# Substitutions in a nanobody against a SnoaL-like protein

The target is a SnoaL-like domain-containing protein from Actinomycetes. Its site spans helices, strands and loops, mixing aromatic and aliphatic side chains with charged ones.

Target sequence: MTIQEARRRLEQYFAEHPPALSGQLYIGSEWWEDADDYLPYWGAREYIVDGRLEFNRMDNLAIFIDKRTGEVRREYFTPNFDKIAGMTRVDAPDA

Starting nanobody (VHH, 121 residues): QVQLQESGGGLVQAGGSLRLSCTYSGQISSPIDFGWFRQAPGKERETVATIVDGGTYIQYADAVKGRFTISRDNAKDTVYLEMNSLKPEDTAVYYCASIERIKKRLTVVNWGQGTQVTVSS

A model of the two together, with the target as the first chain:
């Protein structure tokens, strides 16, 4: 699936499964990828855009979107640290 | 991986003071940041204080500003939370946590086991 299709899938996912946030949901344009998955950058707009650290939920799970199937997976960061560290930046602008 | 061990919790009267300690160990080959978090019964875990960017950037929850102080002693591999003017609403399990910046997100990567703080009136 394309990065734009993955962005739309994530928007639908959050509509169906509202995330835990202390602010307004924002999906950033800087994502990461490897051969199998996209890793979106998302969180409170107050953190991502305005830099207000109190709006960052440091205990949110990682979200992976399967590039082939579009499956959305929520996983802990720690078991996936090496995978995430090896991911390459990809642009996911809001259309 | 970093291991974290809290100590210093206990029972204290309102207006009292406690100092929590968090000793960290394991592989610390990159800059690593820390925070204190708490969870009262029936409530979501919340951030109390963070010390990031190698100790140069400190933030506090509004509820604890002016009463709590986070600090870090790299020579002792220890992070502290000095808690003064304690109130019954400060009663919670307090957790030390290590924080890393992962793909532009500050993320807890390890949690301690927690230490109980009980403030009686």
């Amino acid at each position: 699936m394309t990065i734009q299709e993955a962005r739309r899938r994530l928007e639908q996912y959050f509509a169906e499964h509202p995330p835990a946030l202390s602010g307004q949901l924002y999906i950033g344009s800087e994502w990461w990828e490897d051969a199998d998955d996209y890793l979106p950058y998302w969180g409170a707009r107050e953190y991502i855009v305005d830099g207000r650290l109190e709006f960052n939920r440091m205990d949110n799970l990682a979200i992976f979107i399967d590039k082939r199937t579009g499956e959305v997976r929520r996983e802990y960061f720690t078991p996936n640290f090496d995978k995430i560290a090896g991911m390459t930046r990809v642009d996911a602008p809001d259309a | 991986q970093v291991q974290l061990q809290e100590s210093g919790g206990g029972l204290v009267q309102a207006g009292g003071s406690l100092r929590l300690s968090c000793t960290y160990s394991g592989q610390i080959s990159s800059p690593i940041d820390f925070g204190w978090f708490r969870q009262a019964p029936g409530k979501e875990r919340e951030t109390v204080a963070t010390i990031v960017d190698g100790g140069t950037y400190i933030q506090y929850a509004d509820a604890v500003k002016g009463r709590f102080t986070i600090s870090r002693d790299n020579a002792k591999d220890t992070v502290y939370l000095e808690m003064n003017s304690l109130k019954p609403e400060d009663t919670a399990v307090y957790y030390c946590a290590s924080i890393e910046r992962i793909k532009k997100r500050l993320t807890v990567v390890n949690w301690g086991q927690g230490t109980q703080v009980t403030v009686s009136s």

Numbering runs sequentially along each chain, without an antibody scheme. All structures and binding changes come from a model's predictions, not from measurement.

In the starting complex, the binder's CDR3 makes most of the contacts, reaching target W32, Y41, M58, F77 and F81, while CDR2 meets target L53 and M58. Each variant alters the incumbent, the best design so far.

## 1. R105→P

R105→P is evaluated for its effect on binding, and the computed call is strongly unfavorable. Binder R105, in CDR3, hydrogen-bonds to the backbone of target W42, whereas the proline variant cannot be placed reliably. Proline restricts the backbone and removes its amide hydrogen, so it may distort the loop.

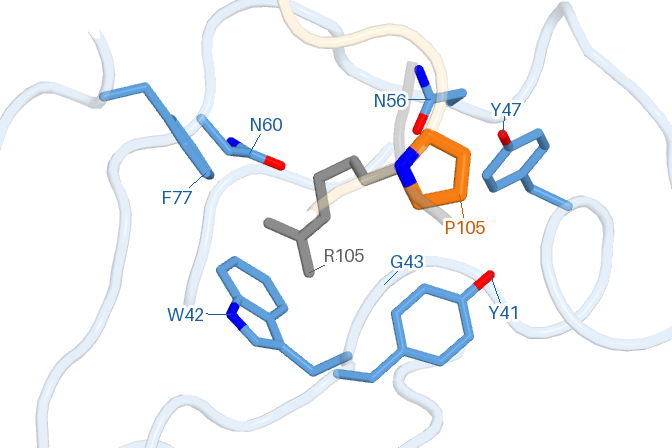
R105→P laid onto the earlier pose, with the old side chain gray, the new one orange, and target residues including Y41, W42 and F77 blue. Each close-up shows one of several predicted models, with close polar atoms joined by dashes; the description keeps to bonds found in a majority of the models.

## 2. I99→R

Our calculations indicate that I99→R disfavors complex formation. Binder I99, early in CDR3, rests against target M58, and with arginine the model finds no convincing arrangement. A long, charged side chain is plausibly a poor partner for nonpolar methionine.

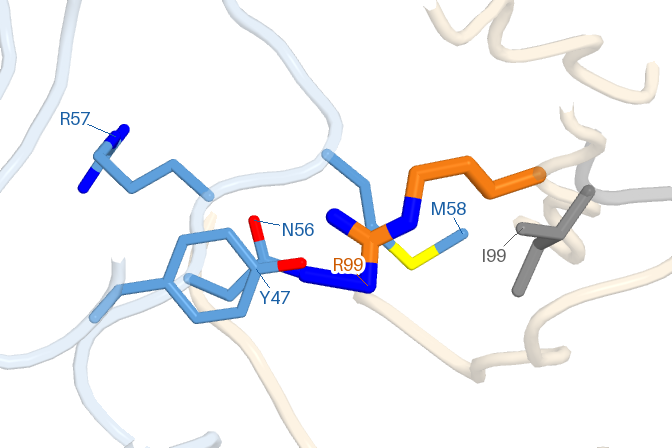
I99→R with target Y47, N56, R57 and M58.

## 3. V109→P

The V109→P variant is expected to show weaker binding than the incumbent. The backbone of binder V109, late in CDR3, hydrogen-bonds to target T78. Proline may disrupt that backbone geometry, although the variant's pose is too uncertain to confirm this.

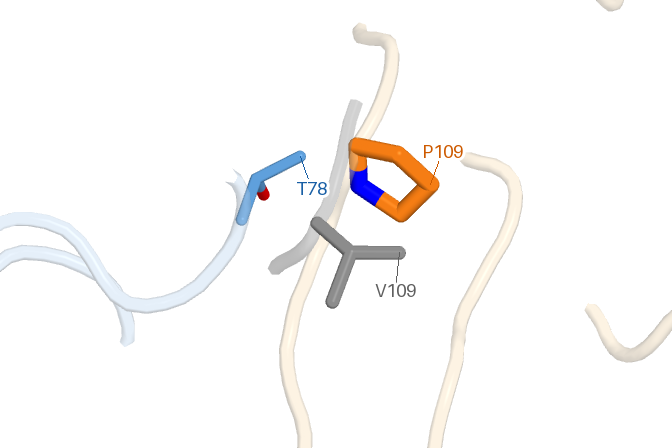
V109→P beside target T78.

## 4. Q59→H

Versus the incumbent, Q59→H is predicted to bind far worse. Binder Q59, in CDR2, lies against target L53, and no dependable pose emerges with histidine. A rigid ring may fit this spot less readily than flexible glutamine.

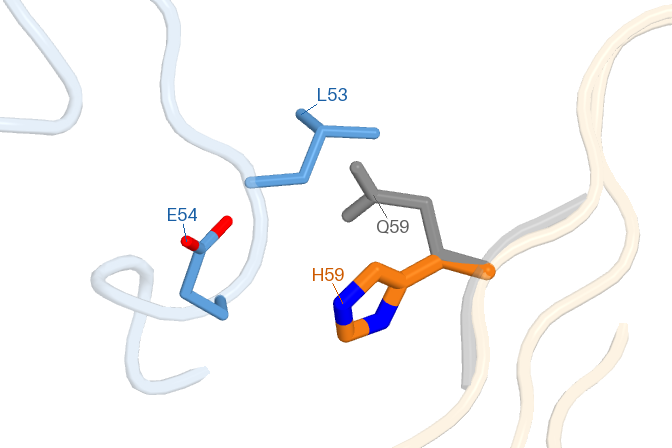
Q59→H laid onto the earlier pose, near target L53 and E54.

## 5. I99→S

In the I99→S variant, the modelled interaction with the target is greatly weakened. The binder's placement becomes uncertain, but small, polar serine probably cannot replace isoleucine's contact with target M58. Together with the arginine result, this suggests a need for nonpolar surface here.

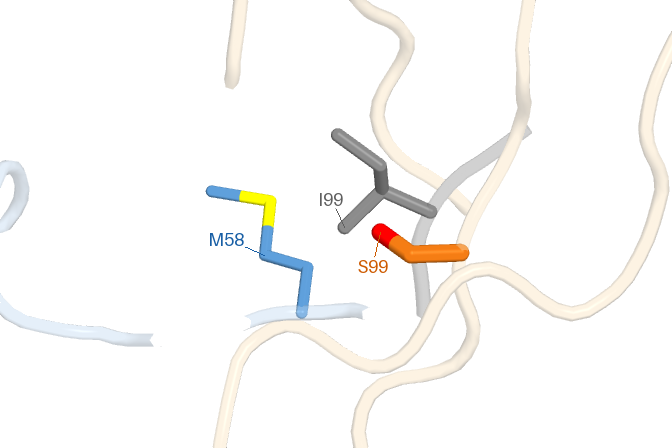
I99→S laid onto the earlier pose, beside target M58.

## 6. T107→W

For T107→W, the computed call on binding is neutral. Binder T107, in CDR3, touches target F77, and tryptophan keeps that contact while reaching target A62. Elsewhere, binder T47 gains target L53 and N56, binder T50 moves from target M58 to L53, and binder Y57 and L106 lose target L53. These gains and losses may cancel, and the substitution is not kept.

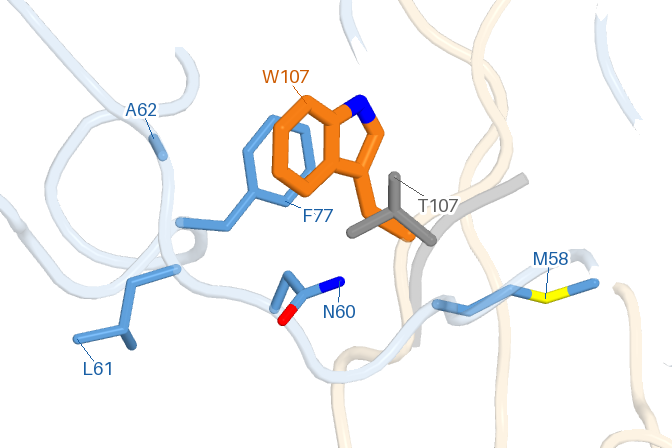
T107→W with target M58, A62 and F77.

## 7. K103→T

Our calculations indicate that K103→T is roughly neutral toward complex formation. Binder K103, in CDR3, contacts target W32 and I84 and hydrogen-bonds to the backbone of target I84 and M87. Threonine retains only W32, and binder T50 also loses target M58. The lysine's hydrogen bonds appear dispensable, but with no gain the incumbent stays.

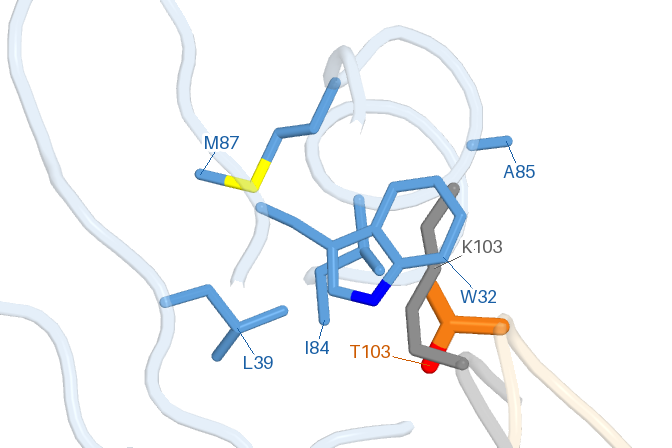
K103→T with target W32, I84 and M87.

## 8. V108→F

The V108→F variant is expected to bind more weakly than the incumbent. Binder V108, in CDR3, leans on target M58 and shares a backbone-to-backbone hydrogen bond with it. Phenylalanine yields no trustworthy pose, perhaps because its ring is too bulky where the two backbones meet.

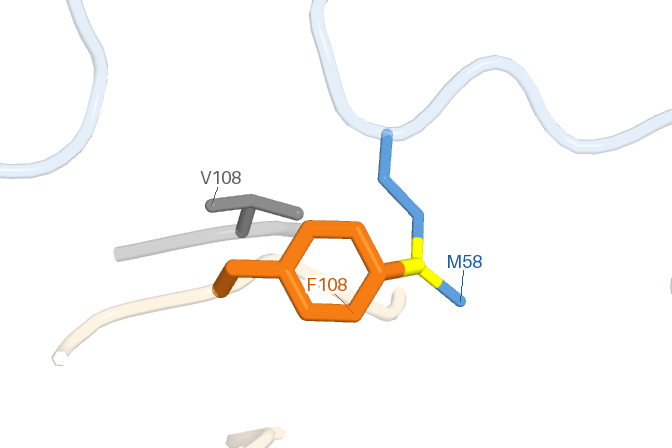
V108→F beside target M58.

## 9. E100→R

Versus the incumbent, E100→R is predicted to bind better. Binder E100, in CDR3, only grazes target F81, whereas arginine settles against it. Arginine's long chain and flat, cationic end generally suit aromatic rings.

The pose also shifts. Binder T47 and T50 gain target L53, and binder A61 gains target E54. Binder T50 loses target M58, binder Y57 loses target L53, and binder K103 loses its hydrogen bond to target I84. The benefit may therefore come partly from repositioning. E100→R is carried forward.

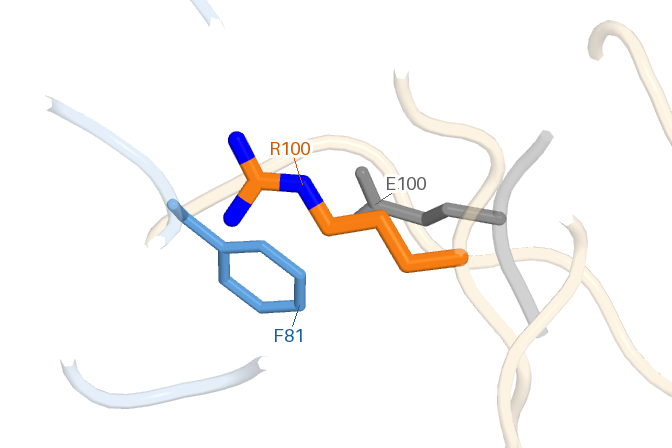
E100→R beside target F81.

## 10. V108→S

In the V108→S variant, the predicted interaction is sharply weakened. Binder V108 now holds target M58 through the backbone hydrogen bond alone. Serine could in principle make that bond too, yet the complex cannot be modelled with confidence. Valine's branched side chain may help keep the backbone extended for pairing.

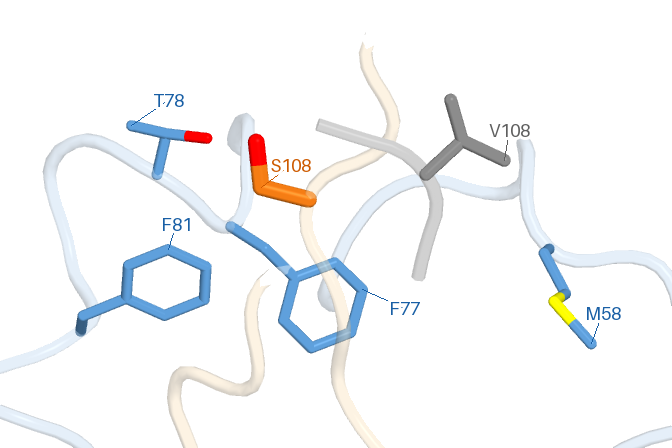
V108→S laid onto the earlier pose, with target M58, F77, T78 and F81.

## 11. T107→V

T107→V is evaluated for binding, and the computed call is favorable. In the incumbent, binder T107 hydrogen-bonds to the backbone of target M58 and touches target F77 and F81. Valine keeps only F77, so the contacts alone do not explain the gain. Replacing a hydroxyl with a methyl may suit these aromatic surroundings. T107→V joins the incumbent.

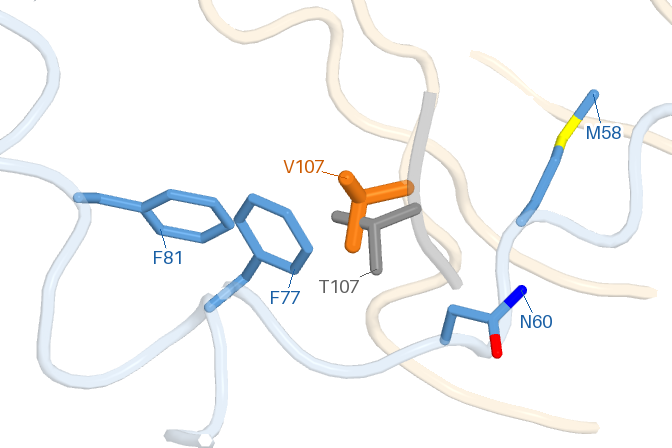
T107→V with target M58, N60, F77 and F81.

## 12. R105→F

Our calculations indicate that R105→F favors complex formation. Binder R105 hydrogen-bonds to the target W42 backbone and now also touches target F77. Phenylalanine gives up the bond and nestles among target W32, L39, Y41 and F77. Binder T50 also gains target M58, and binder K104 gains target W32. This largely aromatic patch seems to prefer a nonpolar ring to a charge, and losing the W42 bond is unlikely to explain the earlier proline result. R105→F is carried forward.

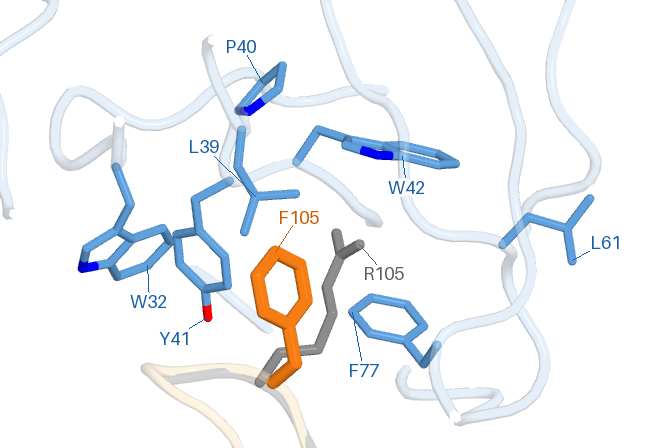
R105→F with target W32, L39, Y41, W42 and F77.

## 13. Q59→F

The Q59→F variant is expected to show much weaker binding than the incumbent. Phenylalanine keeps glutamine's contact with target L53 and adds target E54, while the backbone of binder L106 gains a hydrogen bond to target N56. However, binder T47 and T50 lose target L53, and binder A61 loses target E54. The ring may crowd out its neighbors, which would also fit the histidine result.

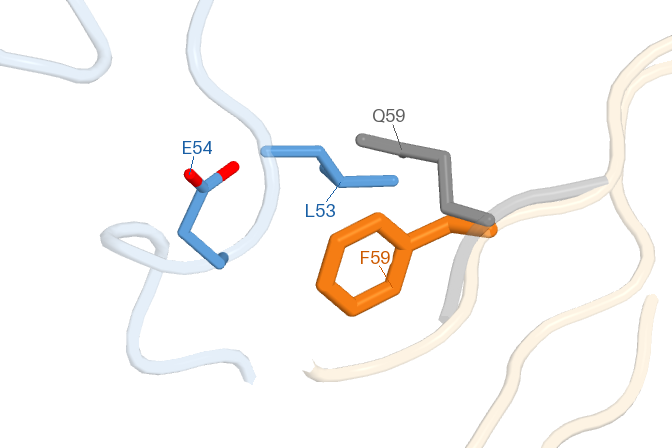
Q59→F near target L53 and E54, with the old binder laid onto the new pose.

## 14. K103→P

Versus the incumbent, K103→P is predicted to bind about equally well. Binder K103 now contacts target W32, I84, A85 and M87, hydrogen-bonding to the backbones of the last two. Proline keeps only W32 and I84, and binder F105 loses target W32. Again the lysine's bonds seem to add little, and this part of the loop apparently accepts a constrained backbone. The incumbent is unchanged.

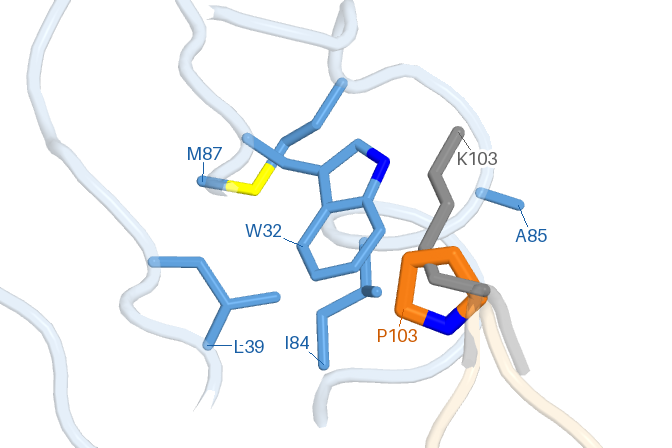
K103→P with target W32, I84, A85 and M87.

## 15. V108→I

In the V108→I variant, the modelled interaction is essentially preserved. Isoleucine retains the backbone hydrogen bond with target M58 and adds packing against it, while binder R45 gains a salt bridge to target D59. These additions bring no clear benefit, so valine stays. Unlike serine and phenylalanine, both accepted residues branch at the β-carbon, which may be the feature that matters.

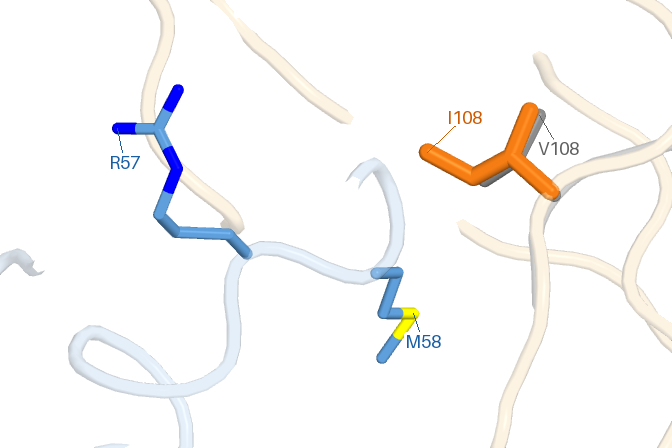
V108→I with target R57 and M58.

## 16. I99→W

For I99→W, the computed call on binding is strongly unfavorable. Tryptophan touches target M58 as isoleucine does, but binder T50, Q59 and D62 lose their packing against target M58, L53 and E54, respectively. New contacts from binder E46 to target E54 and from binder V107 to target F81 evidently do not compensate. The large ring may unsettle the surrounding interface, suggesting that size matters here as well as nonpolar character.

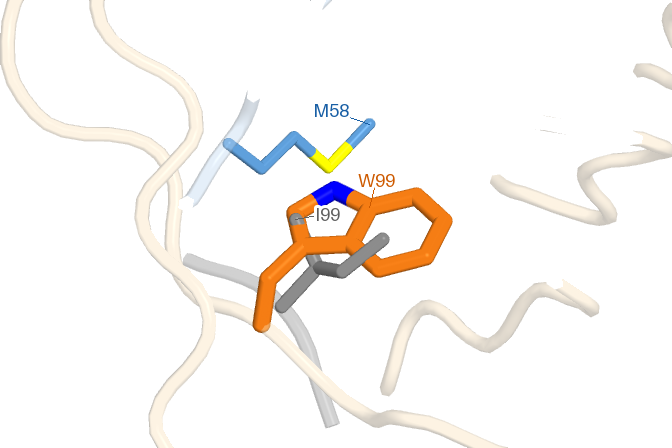
I99→W beside target M58.

## 17. L106→I

Our calculations indicate that L106→I disfavors complex formation. Binder L106, in CDR3, sits against target M58, whereas isoleucine merely brushes target Y47, N56 and R57. Binder I99 also loses target M58, and binder K104 loses its packing against target E30. Moving the branch toward the backbone seems enough to spoil the fit around the methionine.

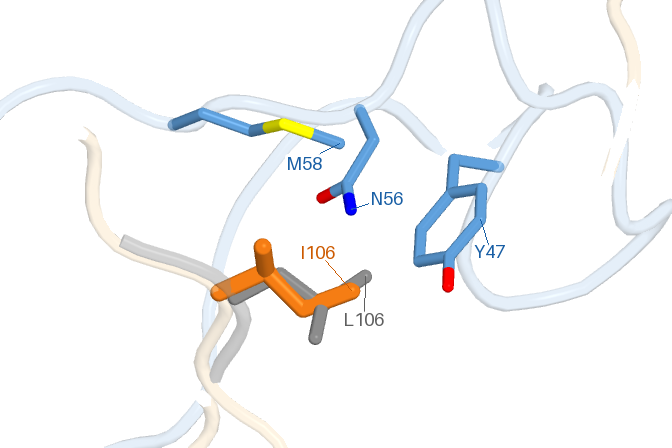
L106→I with target Y47, N56 and M58.

## 18. I102→F

The I102→F variant is expected to show binding on par with the incumbent. Binder I102, in CDR3, contacts target F77, F81, I84 and A85, and phenylalanine trades A85 for target T78. Binder Q59 and K103 gain hydrogen bonds to target Y47 and the I84 backbone, respectively, while binder K104 and F105 lose packing against target E30 and W32. This surface appears to accommodate either hydrophobic shape, and the substitution is not kept.

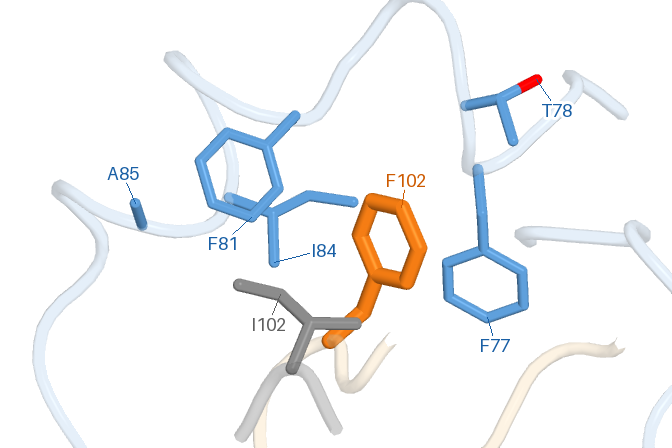
I102→F with target F77, T78, F81, I84 and A85.

## The final design

The best design is E100→R + T107→V + R105→F. It is predicted to bind far better than the start, and its interface is modelled with confidence.

Final sequence: QVQLQESGGGLVQAGGSLRLSCTYSGQISSPIDFGWFRQAPGKERETVATIVDGGTYIQYADAVKGRFTISRDNAKDTVYLEMNSLKPEDTAVYYCASIRRIKKFLVVVNWGQGTQVTVSS

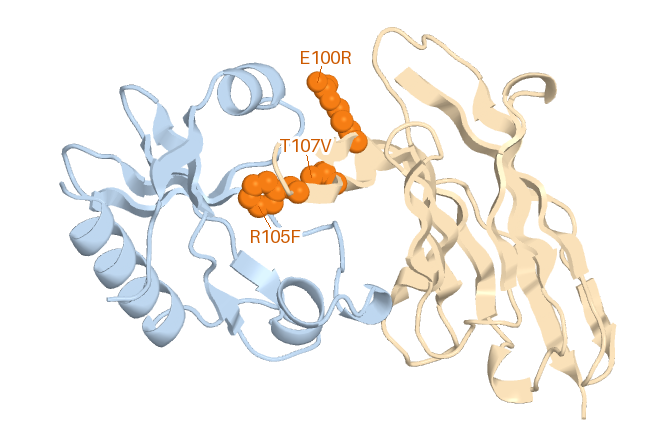
The final complex, with the target pale blue, the binder pale orange, and the side chains changed by E100→R + T107→V + R105→F as orange spheres.

## What this target wants

The predictions favor a CDR3 that covers the target's aromatic surface. That means phenylalanine at binder 105 among target W32, L39, Y41 and F77, compact nonpolar valine at binder 107 beside target F77, and arginine over glutamate at binder 100 against target F81. Binder 102 accepts isoleucine or phenylalanine, and binder 103 tolerates threonine or proline in place of lysine.

Around target M58, the predictions favor closely fitted aliphatic side chains on the binder: isoleucine at 99, leucine at 106, and valine or isoleucine at 108, where the backbones pair. Beside target L53, they favor glutamine at binder 59. Salt bridges link binder E44, D62 and K104 to target R57, R52 and E30, respectively, though no variant tests their value.

On the binder, the predictions argue against proline at 105 or 109, rings at 59, polar or bulky aromatic replacements at 99 and 108, and even the conservative change to isoleucine at 106.